Q: The target is a HEPN domain-containing protein from Bacteroidales: MANKRELKRSINYICSDLFAETVAASLYDKKASKENLEALLASILIIHDDFIRRVSYPEPGLAPKAYYKAIIEDFNKQVSEIIDHIQNL

The starting binder is a nanobody: EVQLLESGGGEVQPGGSLRLSCAASGFYVGLHLMHWYRQAPGKQREWVSTIKVNGITEYAESVKGRFTISRDNAKNTLYLQMSSLRAEDTAVYYCARSRLFKRNIEVWGQGTLVTVKP

Structure prediction before any mutation:
């Protein structure tokens, strides 16, 4: 089973990949709005920090597995939305 | 350390079924773009199937309707369910992890041999 360390490593890797791809899009697509690119980069950084904090400092509760399951589902939803935004730049 | 370990290969008769497993360590499969590839003797390694972070699956035309990729996030394991196997499916099967946007493979498993006897 995956542990906190593996989950954090994956979050770090995915957010870095999203950030790098957004930067790359800004270099190759001169039609993209500077404001839109900056907003997307900021969103990636905020999401990265938020989910690392959620994994690092879990709320005490009766169902830790449900907590991490929800984190994973929420993160993948955010990642899918960011991917769509990158593709529509 | 990031590792992928395939299992479940073996010999099967034409029309038979096998389920391949890929146990991951060092990362969480449910957050990554994961793939199955295969390499028949004397041929180049070829893409078989992909599962995306949102759960959408893609298949090579040669395996559509016969193979199903899936994952079990609790077990940190990727699967390939193979059915209606044919002689041309004989190959070493590899699981793999890539980046989200570029399909260059960053991590390969060791492979598991599937032999479909004539």
């Amino acid at each position: 089973m995956a542990n906190k360390r593996e989950l954090k490593r994956s979050i770090n890797y995915i957010c870095s990949d999203l950030f790098a791809e957004t930067v790359a899009a800004s270099l190759y697509d001169k039609k993209a709005s500077k404001e839109n690119l900056e907003a997307l980069l900021a969103s990636i950084l905020i999401i990265h920090d938020d989910f690392i904090r959620r994994v690092s400092y879990p709320e005490p509760g009766l169902a830790p597995k449900a907590y991490y399951k929800a984190i994973i589902e929420d993160f993948n939803k955010q990642v899918s939305e960011i991917i769509d935004h990158i593709q529509n730049l | 350390e990031v590792q992928l370990l395939e299992s479940g290969g073996g010999e099967v008769q034409p029309g038979g079924s096998l389920r391949l497993s890929c146990a991951a360590s060092g990362f969480y499969v449910g957050l990554h773009l994961m793939h199955w590839y295969r390499q028949a003797p004397g041929k180049q390694r070829e893409w078989v199937s992909t599962i995306k972070v949102n759960g959408i699956t893609e298949y090579a035309e040669s395996v559509k309707g016969r193979f199903t990729i899936s994952r079990d996030n609790a077990k940190n394991t990727l699967y390939l369910q193979m059915s209606s196997l044919r002689a041309e499916d004989t190959a070493v099967y590899y699981c793999a992890r890539s980046r989200l946007f570029k399909r260059n493979i960053e991590v390969w498993g060791q492979g598991t041999l599937v032999t479909v006897k004539p």

Where do they meet?

A: On a largely helical face of the target. The binder's CDR1 loop lies against target L7, S10, I72 and their neighbours, while CDR3 reaches target Y13, I14, D17, L18, E21, I83 and I86. Numbering runs sequentially along each chain, with no antibody scheme. Every structure and outcome here is a computed prediction, and none is an experimental measurement.

Q: Binder F27, in CDR1, only grazes target E6 and S10. Does F27K impair binding?

A: Yes, predicted binding is severely impaired, and the variant cannot be placed reliably on the target. Such light contacts hardly explain the loss. The ring may support the loop's shape, or a positive charge may be unwelcome here.

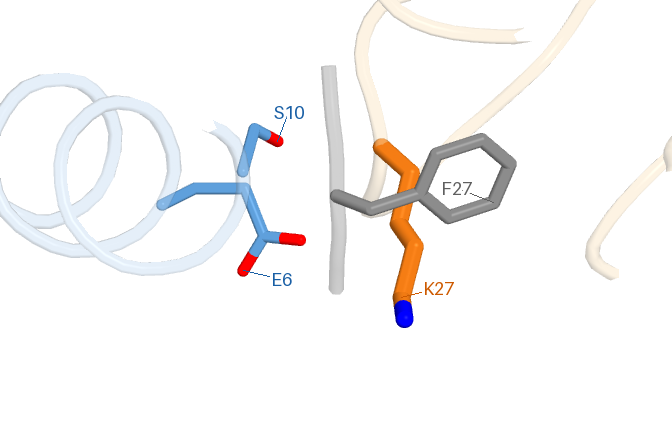
F27K beside target E6 and S10, with the old side chain gray, the new one orange and target residues blue. In every panel, a dashed line is a polar contact in that particular model; the text follows the consensus of the predictions, so the two can differ.

Q: Binder H32, also in CDR1, hydrogen-bonds to target S10 and rests against S10, Y13 and I14. Is H32M a gain-of-binding variant?

A: No, it is predicted to lose binding heavily, with no dependable bound arrangement. Methionine offers a flexible, greasy chain, which probably cannot replace a compact ring that both packs and hydrogen-bonds.

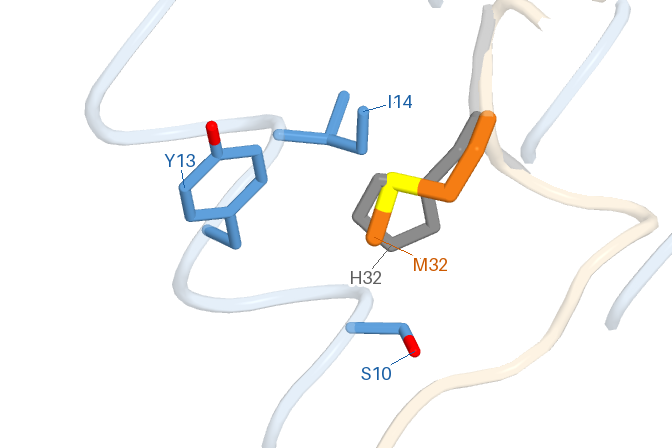
H32M with target S10, Y13 and I14.

Q: The backbone of binder G30 in CDR1 hydrogen-bonds to target N76, and binder E106 in CDR3 touches and hydrogen-bonds to target Y13. What is the verdict on G30N+E106R?

A: Very unfavourable; modelled binding falls sharply, and the binder's position becomes uncertain. Adding a side chain at 30 could strain the loop, and arginine could disrupt the bond to target Y13, but their effects cannot be separated.

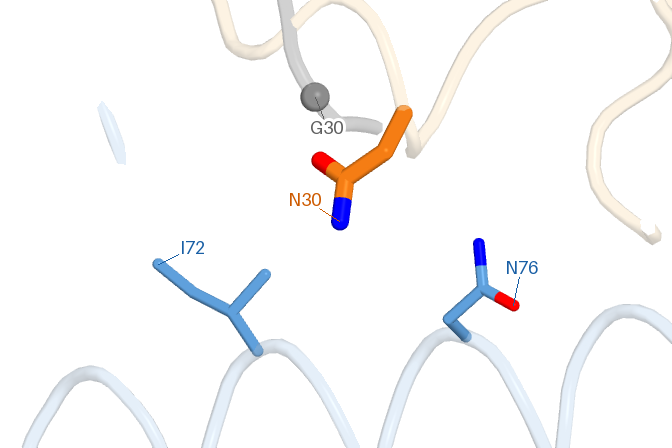
G30N near target I72 and N76.

Q: Binder Y28 in CDR1 nestles against target A2, L7 and I72, with a backbone hydrogen bond to S10. How does Y28F compare with the reference, which is still the starting design?

A: It outperforms the reference in predicted affinity and takes its place. The contacts stay the same. Only the hydroxyl is removed, so this nonpolar patch probably prefers a ring with no polar group to accommodate.

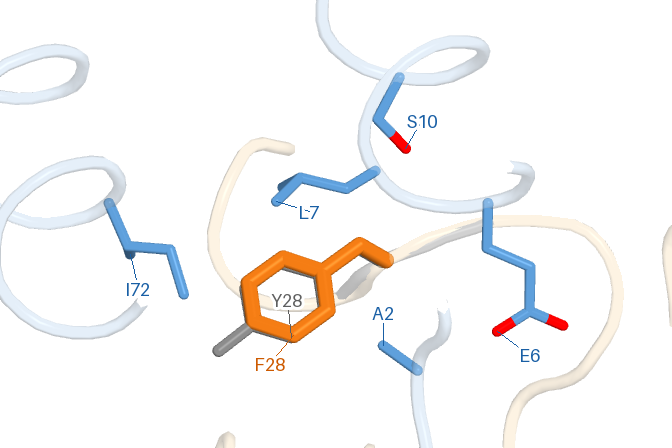
Y28F among target A2, L7, S10 and I72.

Q: Binder R99 in CDR3 lies against target D17 and forms a salt bridge with it. How would you rate R99G?

A: Neutral, most likely, by the prediction, so R99 stays. Glycine scarcely reaches target D17, while binder E106 gains packing against target Y13. The salt bridge seems to add little in this setting, perhaps because water competes for both charges.

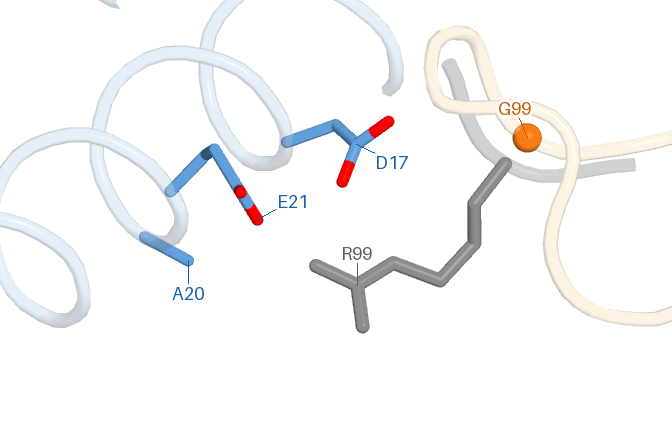
R99G with target D17, A20 and E21.

Q: Does H32Y+R99D impair binding, given that it replaces the binder's partners for both target S10 and D17?

A: Yes, computed binding is greatly weakened, and no trustworthy complex emerges. Tyrosine may fit the histidine's site poorly, and aspartate may repel target D17. Either or both could be responsible.

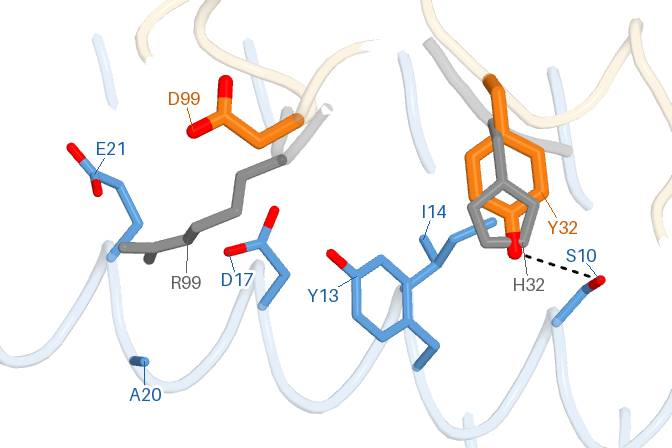
H32Y+R99D with target S10, Y13, I14, D17 and E21.

Q: Binder F28 covers target A2, L7 and I72, and binder F101 in CDR3 contacts target L18, E21, I83 and I86. Does F28Y+F101M count as a gain?

A: No, predicted binding is about level, and neither substitution is kept. Tyrosine preserves the contacts at 28, and methionine retains all but target L18. Binder K102 gains a salt bridge to target E21, while binder L100 loses target L18 and its backbone bond to D17. Since F28Y undoes an improvement, methionine may be compensating.

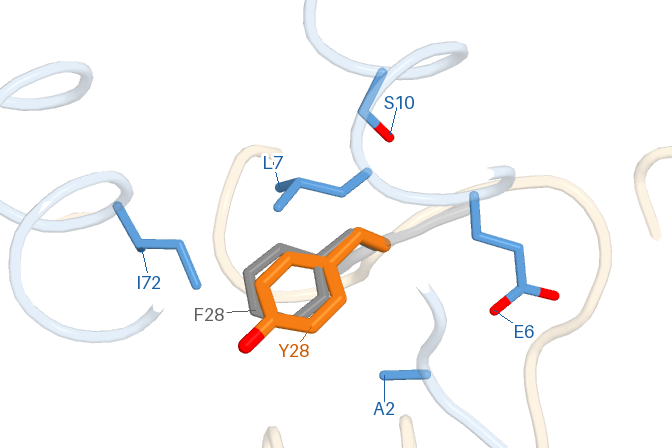
F28Y against target A2, L7, S10 and I72.

Q: Binder N54 in CDR2 just brushes target S80, and binder F101 still spans target L18, E21, I83 and I86. What verdict does N54D+F101V get?

A: Strongly favourable; predicted binding rises substantially, and both substitutions join Y28F in the reference. Binder D54 has no stable target contact, and V101 keeps target E21, I83 and I86. Binder V53, R99 and E106 gain packing against target N76, E21 and Y13 respectively, although binder L100 again loses its links to D17 and L18. A smaller residue at 101 may let the loops settle differently, but neither substitution can be credited alone.

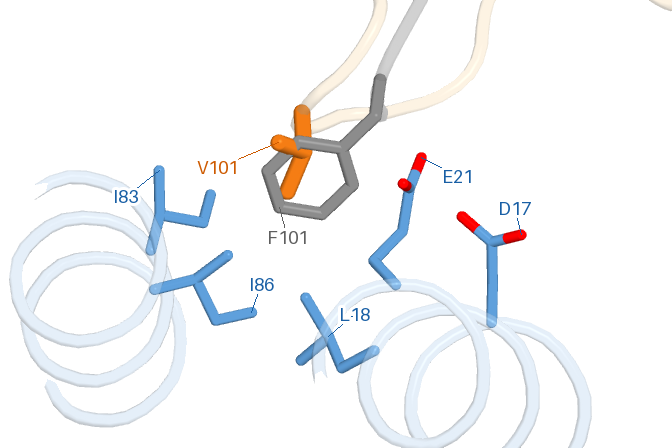
F101V with target L18, E21, I83 and I86.

Q: Binder G30 meets target N76 through a backbone hydrogen bond. How does G30I compare with this reference?

A: It falls far short in modelled affinity. That bond survives, but binder F28 loses target I72 and its backbone bond to S10, and binder L31 trades target L7 for I14. A branched side chain in place of glycine appears to push the neighbouring CDR1 residues out of position.

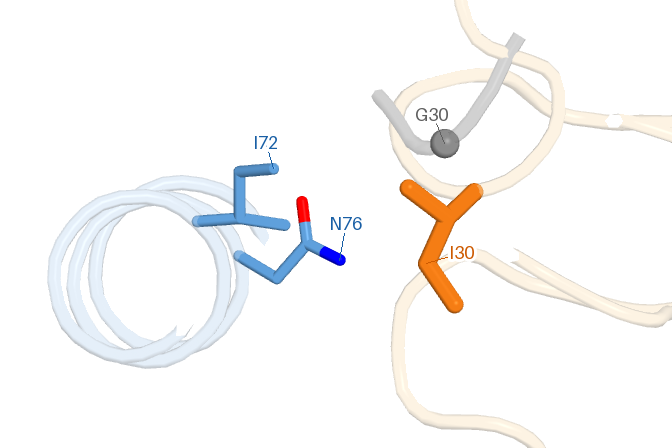
G30I beside target I72 and N76.

Q: Binder V53 in CDR2 leans on target N76. How do you rate V53T?

A: Beneficial, most likely; predicted binding improves, and T53 enters the reference. It still touches target N76, while binder L100 and V101 lose target I83 and binder R99 loses packing against E21. Threonine is shaped like valine but carries a hydroxyl, which may suit the polar asparagine, though no new hydrogen bond appears.

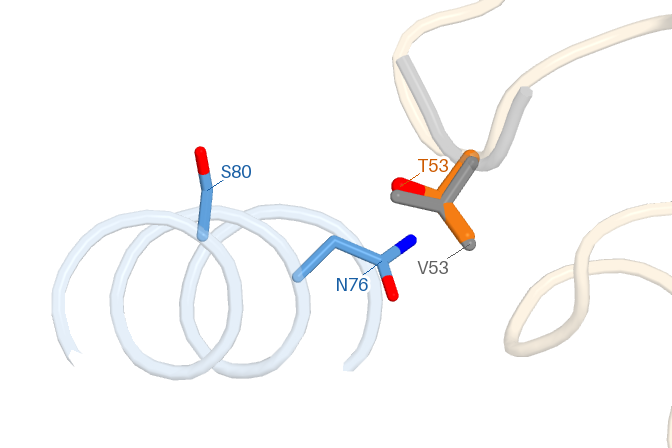
V53T with target N76 and S80.

Q: Binder R99 now forms salt bridges with both target D17 and E21. Does R99T impair binding?

A: Yes, binding is expected to weaken. Threonine touches target D17 but cannot pair with either charge. Glycine's neutral result comes from a design in which arginine bridges only D17, so arginine may matter more once it engages both acids.

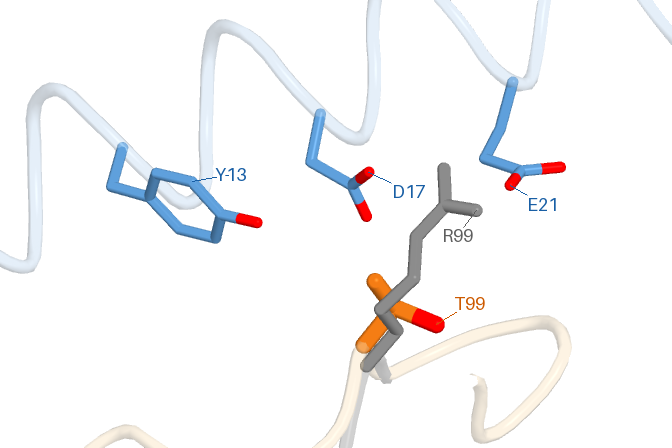
R99T near target Y13, D17 and E21.

Q: Binder F27 makes only glancing contact with target E6 and S10. Should F27Y be considered a gain?

A: No, computed binding is neutral, and F27 remains. Tyrosine hydrogen-bonds to target R9 and lies against R9, S10 and Y13, yet the extra contacts bring no clear benefit. Taken with the lysine result, this suggests that the aromatic ring is what counts.

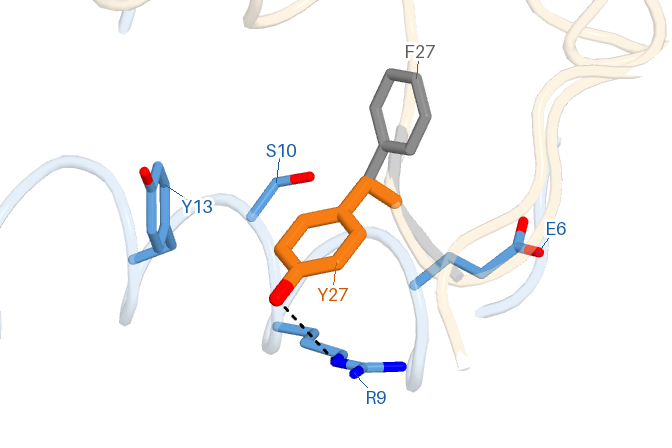
F27Y with target E6, R9, S10 and Y13.

Q: Binder F28 sits against target A2, L7 and I72, its backbone bonded to S10. What is your verdict on F28V?

A: Unfavourable; predicted binding goes down. Valine keeps the backbone bond and touches target E6 and L7, but loses A2 and I72. It is probably too short to span the patch. The binder's own N76, in the framework, also loses a hydrogen bond to target E6.

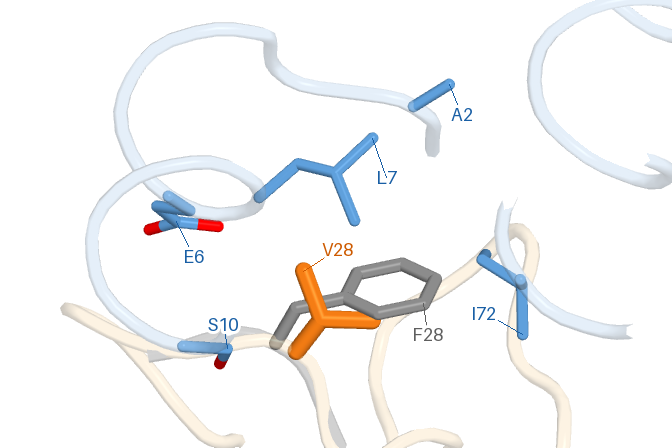
F28V among target A2, E6, L7, S10 and I72.

Q: With binder F28 on that same patch, how does F28Y alone compare with the reference?

A: It falls short in predicted affinity, with the contacts unchanged. This mirrors Y28F and supports the idea that a hydroxyl is costly beside these nonpolar target residues.

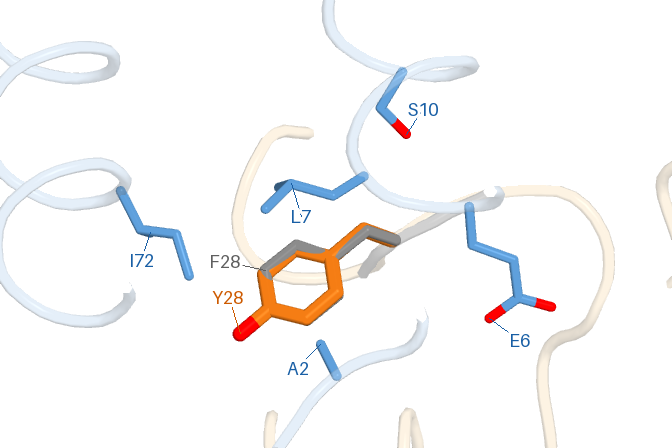
F28Y beside target A2, L7, S10 and I72.

Q: How would you rate F28D, which puts an acid where the binder's ring meets target A2, L7 and I72?

A: Harmful, most likely, as modelled binding drops. Aspartate retains target L7 and the backbone bond to S10 but gives up A2 and I72. Binder N73 gains a backbone hydrogen bond with target M1, and binder V101 regains target I83, apparently too little to replace the ring's hydrophobic packing.

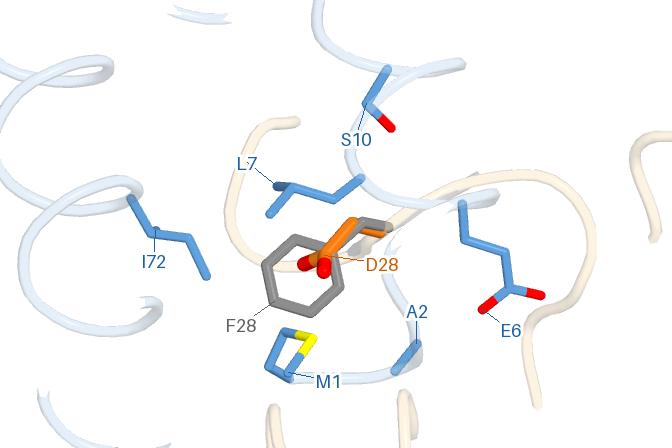
F28D with target M1, A2, L7, S10 and I72.

Q: Binder V101 touches target E21 and I86. Does V101I impair binding?

A: No; predicted binding is left intact, and the reference keeps valine. Isoleucine holds on to target E21 and exchanges I86 for I83, plausibly an even trade between hydrophobic contacts.

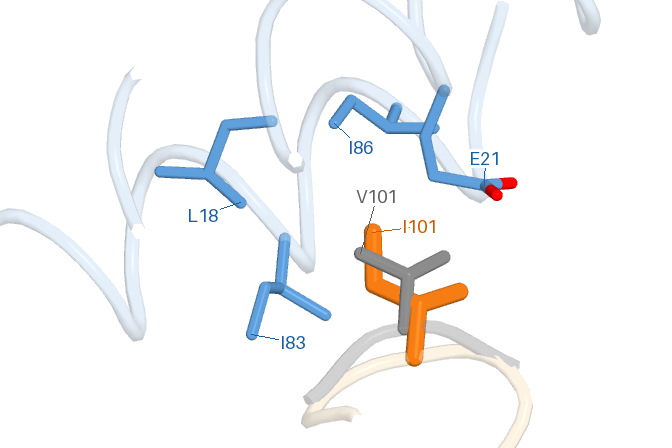
V101I near target L18, E21, I83 and I86.

Q: F28L offers target A2, L7 and I72 an aliphatic side chain in place of the binder's ring. Is that a gain-of-binding variant?

A: No, the predicted loss is large. Like valine, leucine keeps the backbone bond and contacts target E6 and L7 while missing A2 and I72, and binder N76 loses its bond to target E6. Hydrophobicity alone seems insufficient without the ring's reach and flat shape. The contacts do not explain why leucine fares worse than valine or aspartate.

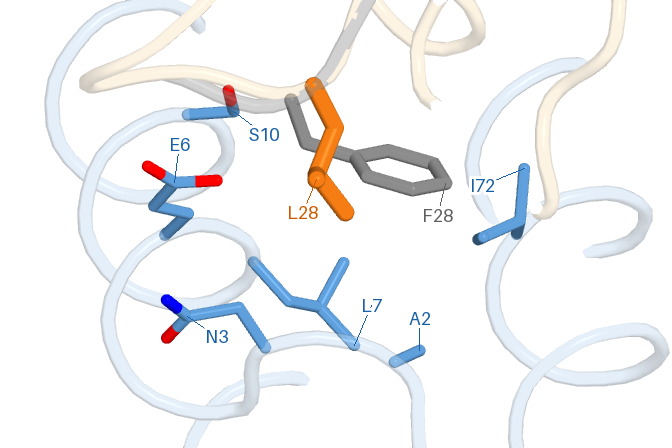
F28L among target A2, E6, L7, S10 and I72.

Q: In the reference, binder H32 hydrogen-bonds to target S10 and presses against S10 and I14. What verdict would you give H32Y by itself?

A: Very unfavourable; computed binding drops steeply. Tyrosine contacts target S10, Y13 and I14, but the hydrogen bond to S10 disappears, as does the one from binder N76 to target E6. Together with the methionine result, this points to a need for histidine's particular size and bonding geometry.

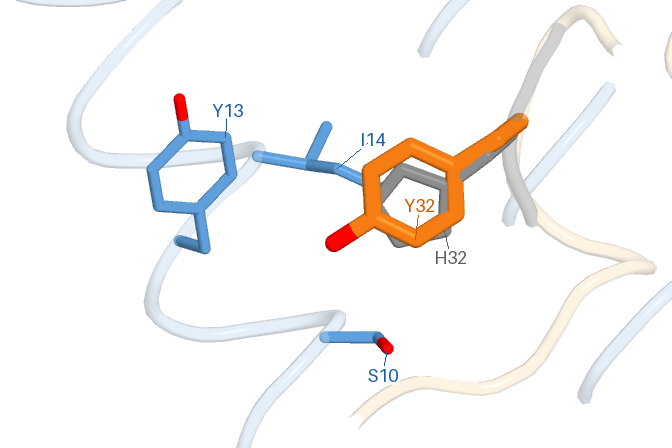
H32Y with target S10, Y13 and I14.

Q: Binder L33 in CDR1 has no lasting contact with the target. How does L33K compare with the reference?

A: It matches the reference closely in predicted affinity and is not adopted. Lysine also stays clear of the target, though binder V101 loses target I86. The position probably tolerates a charge because it lies outside the contact surface.

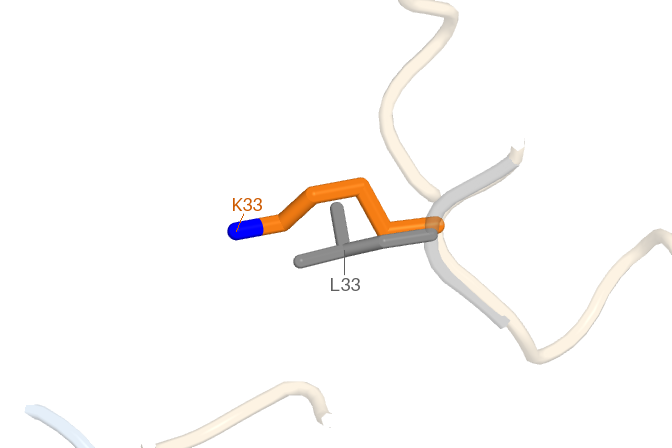
L33K, with no target residue close enough to be drawn.

Q: Which design comes out best overall?

A: The one carrying Y28F+V53T+N54D+F101V. It is predicted to bind far better than the starting design, with a confidently modelled interface. Its sequence is: EVQLLESGGGEVQPGGSLRLSCAASGFFVGLHLMHWYRQAPGKQREWVSTIKTDGITEYAESVKGRFTISRDNAKNTLYLQMSSLRAEDTAVYYCARSRLVKRNIEVWGQGTLVTVKP

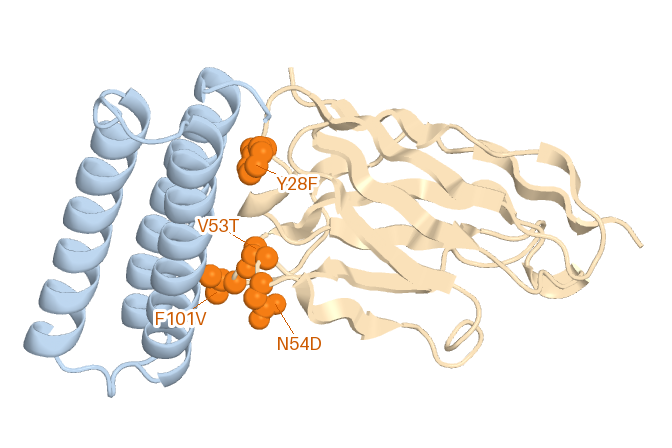
The final complex, with the target pale blue, the binder pale orange and the side chains that differ from the start as orange spheres.

Q: What does this target want from a binder?

A: The predictions favor a closely fitted CDR1. That means phenylalanine at binder position 28 across target A2, L7 and I72, glycine at 30 beside target N76, and histidine at 32 bonded to target S10. An aromatic ring, phenylalanine or tyrosine, suits position 27. Binder L31 packs against target L7, I72 and F75, though no variant tests it.

In the other loops, they favor threonine at binder 53 against target N76, and arginine at 99 where it can reach both target D17 and E21. Valine and isoleucine serve about equally at 101, although the benefit of F101V cannot be separated from that of N54D. Binder L100 and E106 contact target I14 and Y13 respectively, but neither is varied alone.

The predictions argue against lysine at binder 27, a hydroxyl or a non-aromatic side chain at 28, bulk at 30, and methionine or tyrosine at 32. Across these variants, shape and polarity appear to be a better guide to predicted binding than added contacts.